User: How can a binder cover exposed leucine, methionine and proline side chains while also satisfying the polar groups among them? That is the problem at this site on a peptidase M41 domain-containing protein from Flavobacteriales.

Target: MLEQYRKTAFHESGHIAMTYFAEYSCQEVEVLVSGDGKTIMNYGNDLLLISAITNCIEYPEMFNNLPQSTKLSSPQVAYKVSLILLAGSISESIHLNNGIVDGDMEVELSGPDLIRVQNIDKLLSSIFKNHPSDFIQDNMQNVMMTFSIPEIWNSISVLAEAILNKEDMKLTRQEIEDVLLRTDYFEHIKKYM

Starting 91-residue minibinder: GLFSLLQDNEDLTEEEEEERNEAVLEIAEEVIEEIDENPEDEAFENVDPEHVEALKKFIKFFKENEGDKKFRKFLMKLISAALYLILQKIQ

Modelled complex:
Amino acid sequence: MLEQYRKTAFHESGHIAMTYFAEYSCQEVEVLVSGDGKTIMNYGNDLLLISAITNCIEYPEMFNNLPQSTKLSSPQVAYKVSLILLAGSISESIHLNNGIVDGDMEVELSGPDLIRVQNIDKLLSSIFKNHPSDFIQDNMQNVMMTFSIPEIWNSISVLAEAILNKEDMKLTRQEIEDVLLRTDYFEHIKKYM
Amino acid sequence: GLFSLLQDNEDLTEEEEEERNEAVLEIAEEVIEEIDENPEDEAFENVDPEHVEALKKFIKFFKENEGDKKFRKFLMKLISAALYLILQKIQ
Repeated sequence: MLEQYRKTAFHESGHIAMTYFAEYSCQEVEVLVSGDGKTIMNYGNDLLLISAITNCIEYPEMFNNLPQSTKLSSPQVAYKVSLILLAGSISESIHLNNGIVDGDMEVELSGPDLIRVQNIDKLLSSIFKNHPSDFIQDNMQNVMMTFSIPEIWNSISVLAEAILNKEDMKLTRQEIEDVLLRTDYFEHIKKYM
Repeated sequence: GLFSLLQDNEDLTEEEEEERNEAVLEIAEEVIEEIDENPEDEAFENVDPEHVEALKKFIKFFKENEGDKKFRKFLMKLISAALYLILQKIQ
């Protein structure tokens, strides 16, 4: 169970790191006794769009029922959310590879994260003529390159351990941001923004 | 709180989900009524009318699709998100 909790903590910490990179915030994170992870994000004004694009493949006509201003921001928001969705599995994979990113590292995408990023990819390909055919692979590469930066990986690792060191394996927004501040995460990501 | 009510929570029992959905719908319909009845009210000055219209459409679709549990779950996510955005703009 401890090894499963650690894998989950790294998975969720990857999501959190990329969420803050994308200029959103995380309200809480929890590793459940079942071994499942739970994060609650604050997407601000992008909440409606994110809710729609992660599920729109089953209900494509609902995209047309979004406000026009929401639809206009969709490529940028979809890119941000795609990075966030991929970041969990990539963080977990780097952890399982002893904190090292190399060209042969295996990343296993599955479950709701994969489904949601596939929905976004298909939506963008149907709406935008110039949508790249290797969207998911390109975004995986971008996350892997970002997380290979030692200072960024350090923040992710410290955050994962902070989750595990809590008795209830739960961090509040303030506790999450305290970890990111004390590891200088926000200063490090400014260099790449 | 309101933020907690509007959160996507997959751990709810079917009965708890129905209770939450009804509460969200009651708030959403009350907010829509207040905005529609008070279009000149300064409290609503920053409310985006496109979000209000989207919320109305989502509620209509939700009520028209009682037999489609999966679609209603998706619609409730959109209703909650649109309501949240509207409430953030009410003074």

Advisor: The starting design relies mainly on its third and fourth helices. Binder F58, F61, F71 and F74 gather around target M62, binder L78 and A81 meet target L48, and binder E50, H51 and A54 lie against target P67. All structures and binding effects here are computed, not measured.

User: What does K70Q/K89Q do to the binder?

Advisor: It is predicted to be deleterious. On helix 4, K70 forms a salt bridge with target E58, while K89 only grazes target N45. Losing the charge pair may be the cost, but the variant has no reliable model to check. The starting design remains the parent sequence, the best so far and the basis for new swaps.

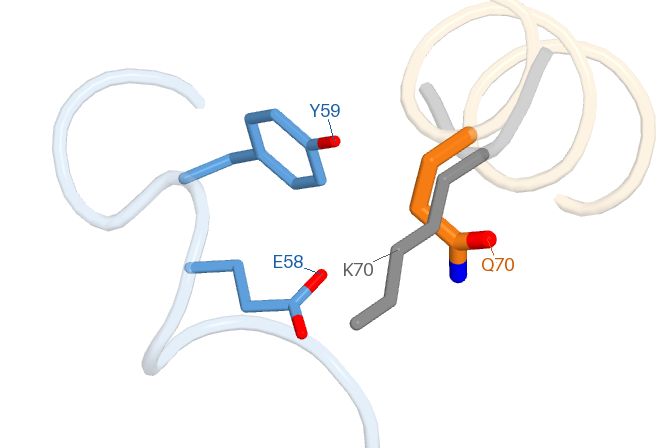
K70Q near target E58 and Y59, with the old side chain gray, the new one orange and target residues blue. The close-ups each come from a single predicted structure, whose polar contacts are dashed; some don't hold up in repeat predictions, and the text doesn't count them.

User: And E50S/L78V?

Advisor: This variant scores far below the parent sequence. E50 on helix 3 rests on target P67 and hydrogen-bonds to the Q68 backbone, while L78 on helix 4 fits against target L48, S51 and A52. Shorter side chains might fall short of these partners, though the new binding mode is uncertain.

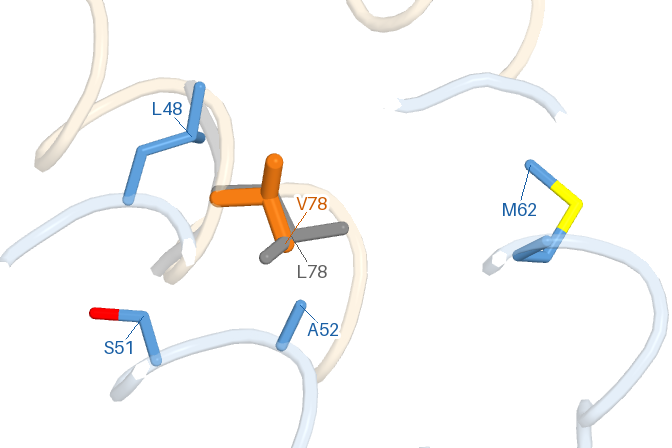
L78V with target L48, S51, A52 and M62.

User: What about H51Y/F74M?

Advisor: The pair is predicted to be strongly beneficial and becomes the parent sequence. Where histidine meets only target P67, tyrosine also reaches L48 and hydrogen-bonds to T70. M74 keeps the phenylalanine's contacts with target N55, Y59 and M62 and adds C56, perhaps because a flexible chain follows the surface better. Binder D68 also gains a hydrogen bond to target Y59, and binder K77 no longer sits near the like charge of target R116. Either swap could contribute.

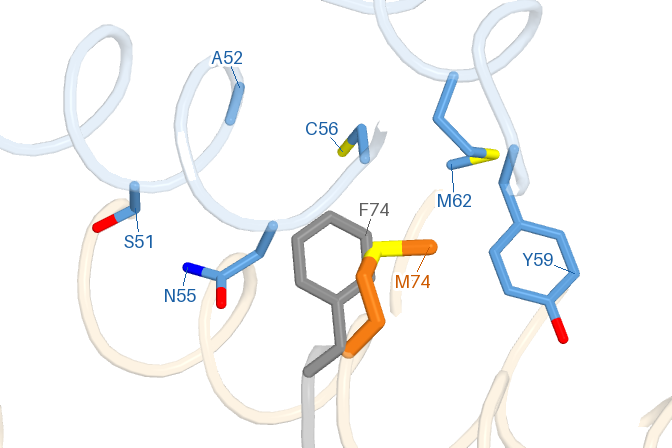
F74M among target S51, A52, N55, C56, Y59 and M62.

User: How does S4G/Y51H compare?

Advisor: It scores below the new parent sequence. Position 4, on helix 1, has no lasting target contact either way. Histidine at 51 keeps target P67 but gives up L48 and T70, suggesting that tyrosine's reach and hydroxyl matter.

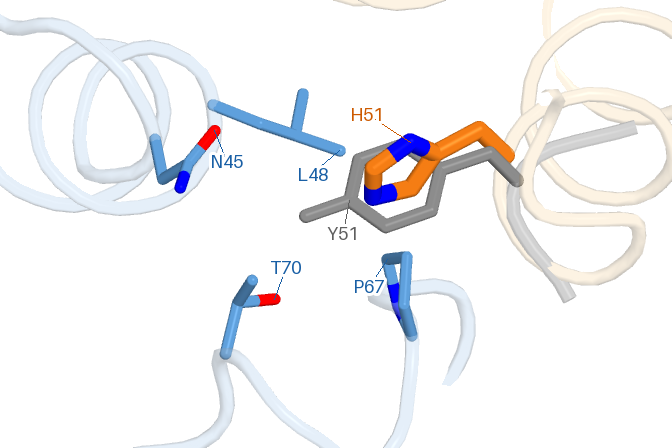
Y51H beside target N45, L48, P67 and T70.

User: What happens with L2I/K89N?

Advisor: The predicted effect is neutral, so neither swap is kept. Position 2 has no persistent partner before or after, and asparagine at 89 loses only a faint contact with target N45.

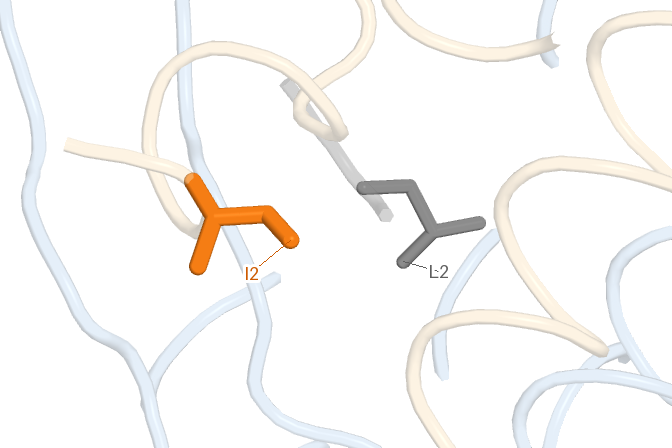
L2I, with the old binder overlaid on the new pose and no target residue near enough to draw.

User: And M74K/Y84H?

Advisor: Together they are predicted to be severely damaging. K74 hydrogen-bonds to target N55 and still meets Y59 and M62, but loses C56. H84 loses the tyrosine's contact with target L47, and binder F58 and F61 both leave target M62. A charge inside this hydrophobic cluster plausibly disrupts it.

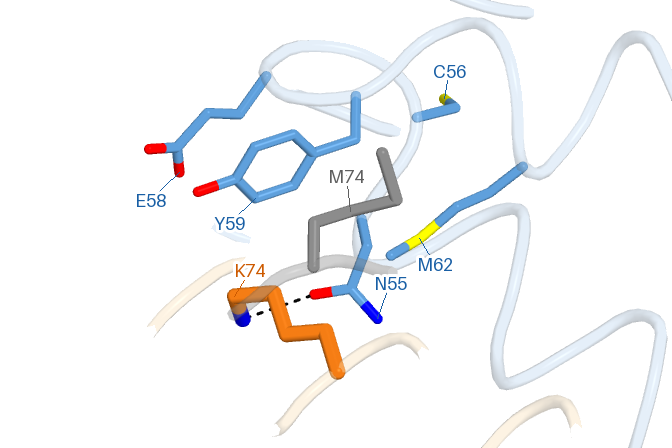
M74K with target N55, C56, E58, Y59 and M62.

User: What comes of L85V/Q88M?

Advisor: This variant scores above the parent sequence and replaces it. Near the end of helix 4, V85 trades leucine's contacts with target L47 and L48 for N45, and M88 settles on target G44, whereas glutamine has no stable partner. Binder Y51 gains a hydrogen bond to the target N45 backbone, although binder D68 loses its bond to target Y59. A closer fit to the target's G44–N45 loop may explain the gain.

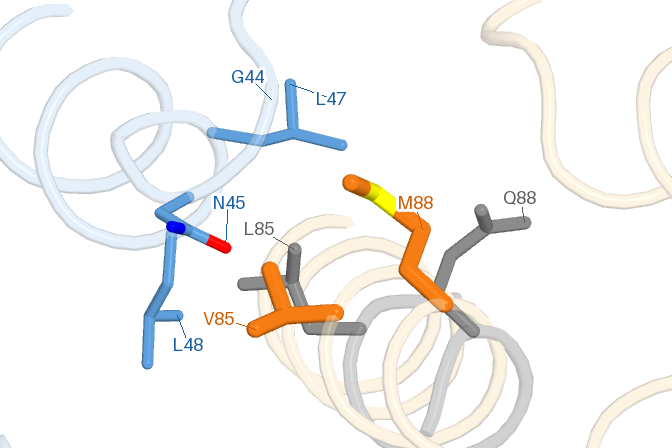
L85V/Q88M beside target G44, N45, L47 and L48.

User: How about Y51V/A81Y?

Advisor: It is predicted to be highly deleterious, and no dependable pose emerges. Valine probably cannot span target N45, L48, P67 and T70 as Y51 does. A81 lies against target L47 and L48, where a large ring may not fit.

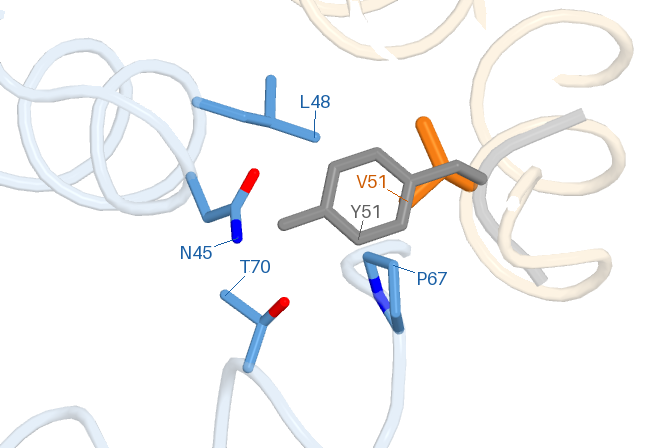
Y51V with target N45, L48, P67 and T70.

User: And L75V/K89N?

Advisor: These swaps are predicted to be advantageous, and both join the parent sequence. The contacts do not explain why: either residue at 75 just brushes target M62, and either at 89 hydrogen-bonds to target N45 in this background.

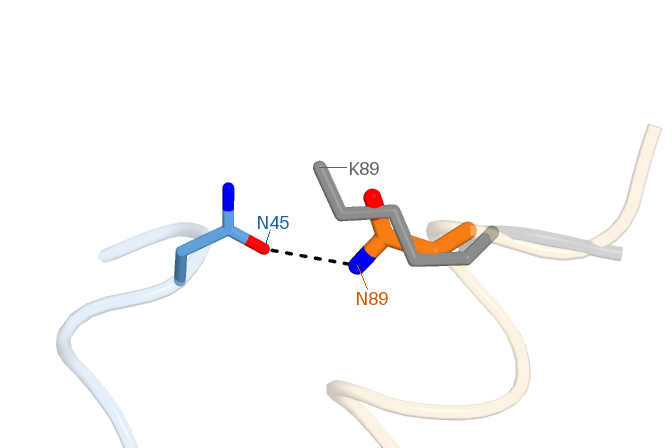
K89N next to target N45.

User: What does Q7E/E33K do?

Advisor: It scores about level with the parent sequence, which stays. Loop residue 7 loses a marginal contact with target I40, and position 33 on helix 2 has no steady partner with either charge. The pose shifts, and binder S4 now meets target I40.

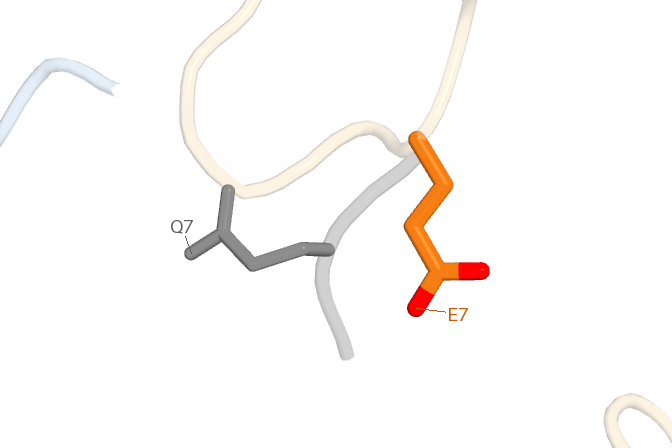
Q7E, with the old binder superposed on the new pose and no target residue within drawing range.

User: What about K70L/A82R?

Advisor: The variant falls far below the parent sequence. It cannot be placed reliably on the target, so the reasons are tentative. Leucine cannot form the salt bridge to target E58, and arginine brings bulk and charge where A82, on helix 4, sits against target L48.

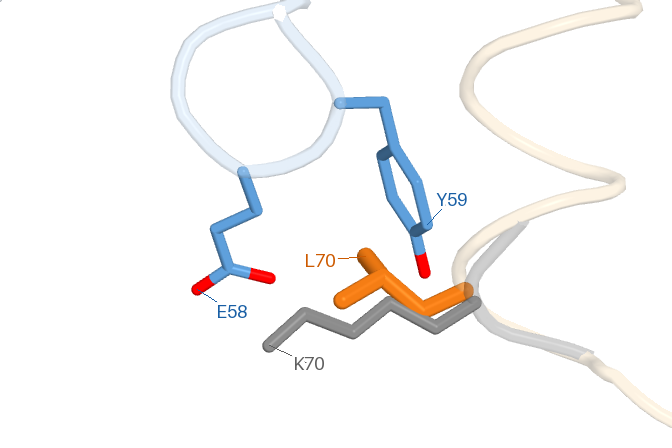
K70L near target E58 and Y59, with the variant overlaid on the earlier design's pose.

User: How does Q7E/Y84H fare?

Advisor: It is predicted to be tolerated, without a gain, and is not carried forward. E7 again loses a slight contact with target I40, while H84 here keeps the ring's contact with target L47. That points to M74K as the likelier problem in M74K/Y84H, though the parent sequences differ.

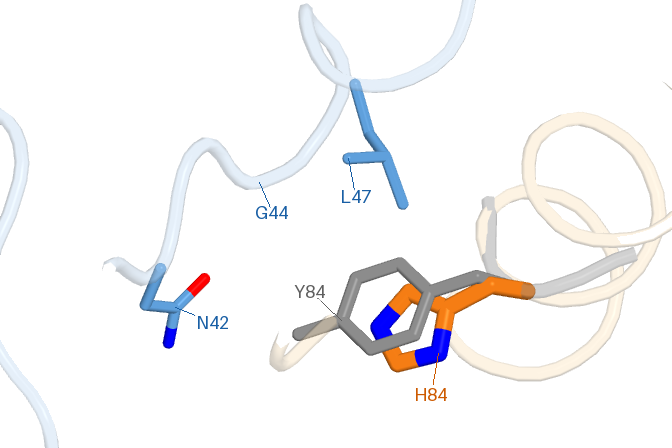
Y84H with target N42, G44 and L47.

User: And D48E/M88R?

Advisor: The prediction is neutral, leaving the parent sequence unchanged. In a binder loop, E48 turns a glancing contact with target S69 into a hydrogen bond. R88 still covers target G44 and adds a hydrogen bond to N45. Such bonds may earn little because they replace bonds to water.

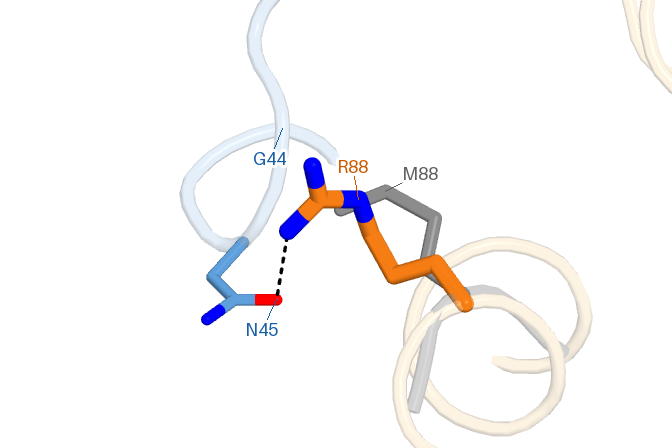
M88R beside target G44 and N45.

User: What happens with Y51E/F58L?

Advisor: This pair is predicted to be very damaging. E51 only skims target L48, P67 and T70 and makes neither of tyrosine's hydrogen bonds. Further along helix 3, F58 covers target L48, M62 and N65, whereas leucine hardly reaches M62. Both rings seem to supply surface that their replacements lack.

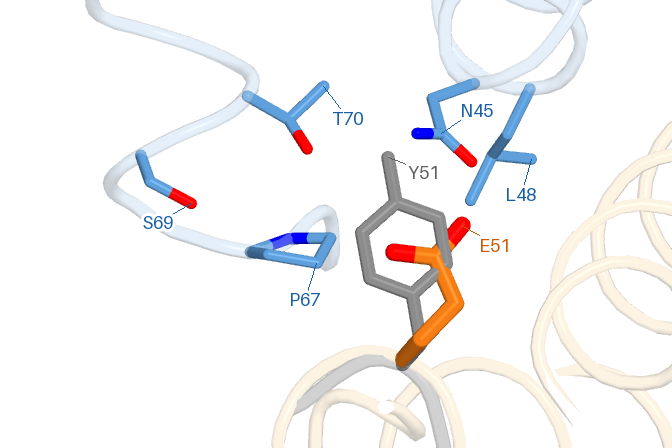
Y51E among target N45, L48, P67, S69 and T70.

User: How about F58E/F71V?

Advisor: It scores far below the parent sequence. Binder E58 retains target M62 but loses L48 and N65. On helix 4, V71 still touches target Y59 but loses both M62 and its own backbone hydrogen bond to Y59. The hydrophobic cluster is probably weakened by less packing and an added charge.

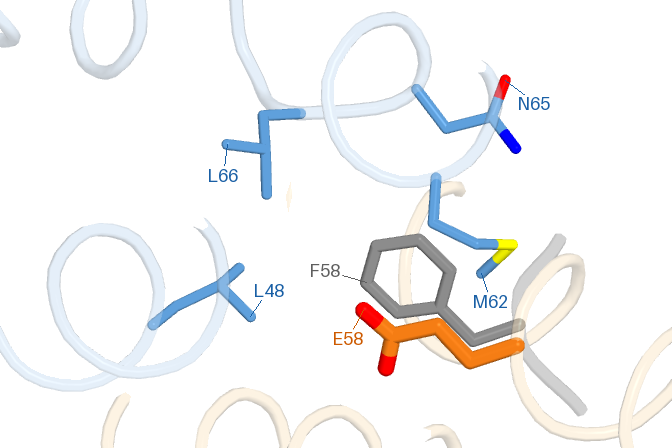
F58E with target L48, M62, N65 and L66.

User: And E50Q/F71D?

Advisor: A strongly deleterious effect is predicted. Q50 preserves glutamate's contacts with target P67 and the Q68 backbone. D71 touches and hydrogen-bonds to target Y59, but lacks phenylalanine's contact with M62. That makes F71D the likelier cause, although it is not tested alone.

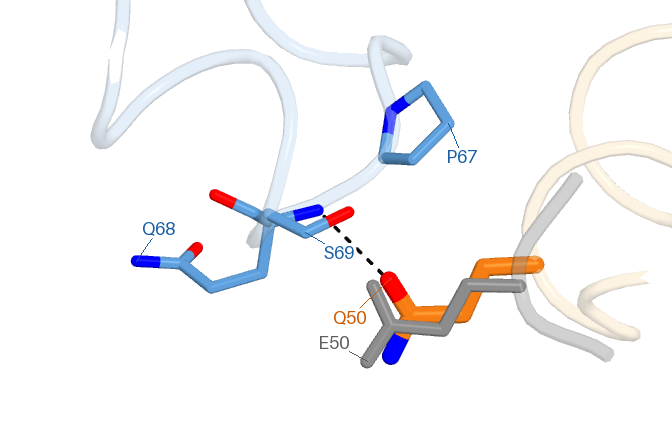
E50Q beside target P67, Q68 and S69.

User: What does M88T/N89E do?

Advisor: It scores below the parent sequence. M88's packing against target G44 and N89's hydrogen bond to target N45 both give way to faint contacts with N45. Threonine may be too short, and glutamate may suit this loop less well than an amide.

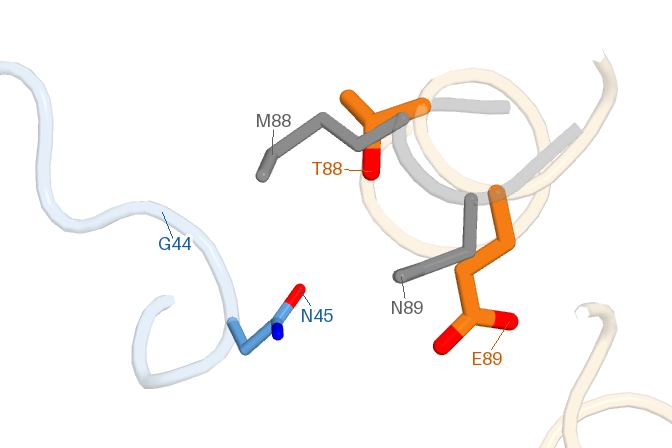
M88T/N89E near target G44 and N45.

User: And E50V/V85I?

Advisor: The variant is predicted to be damaging. V50 stays on target P67, but its side chain cannot hydrogen-bond to the Q68 backbone. I85 keeps target N45 and adds L47 and L48, yet binder Y51 loses its bond to target T70, and binder A82 leaves target L48. The added packing apparently fails to offset these losses.

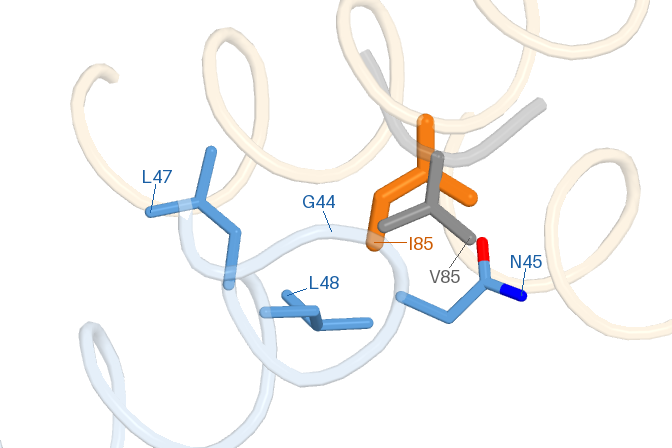
V85I with target G44, N45, L47 and L48.

User: Which design comes out best overall?

Advisor: The one carrying H51Y/F74M/L75V/L85V/Q88M/K89N, which scores far above the start and has a confidently predicted interface.

Final sequence: GLFSLLQDNEDLTEEEEEERNEAVLEIAEEVIEEIDENPEDEAFENVDPEYVEALKKFIKFFKENEGDKKFRKMVMKLISAALYVILMNIQ

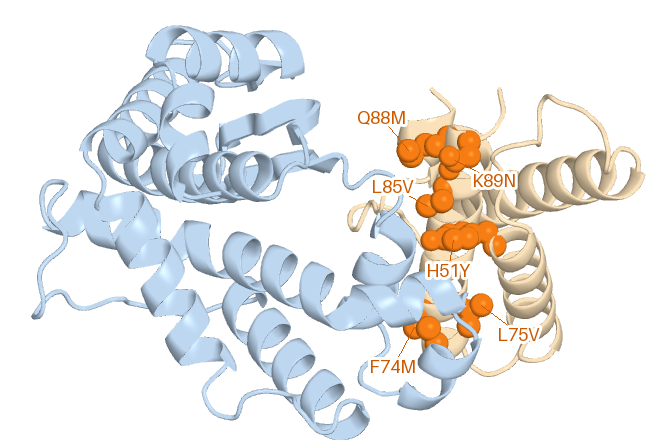
The final complex, with the target pale blue, the binder pale orange and side chains that differ from the start as orange spheres.

User: So what does this target want from a binder?

Advisor: The predictions favor a hydrophobic face on helices 3 and 4, edged with polar contacts. Because the swaps come in pairs, preferences at single positions are inferences. At the center, the models favor aromatic F58 and F71 and flexible, uncharged M74 around target M62, alongside binder F61. Against target L48, they favor leucine at 78 and small residues at 81 and 82. Tyrosine suits position 51, where it combines packing with hydrogen bonds to target N45 and T70.

At the edges, they favor a positive charge at 70 for target E58 and a side chain at 50 that can hydrogen-bond to the target Q68 backbone. Valine at 85, a long side chain at 88 and asparagine at 89 suit the target's G44–N45 loop, while 84 accepts tyrosine or histidine. They argue against charges at binder positions 51, 58, 71 and 74, against shrinking 51, 58, 71 or 78, and against bulk at 81 and 82.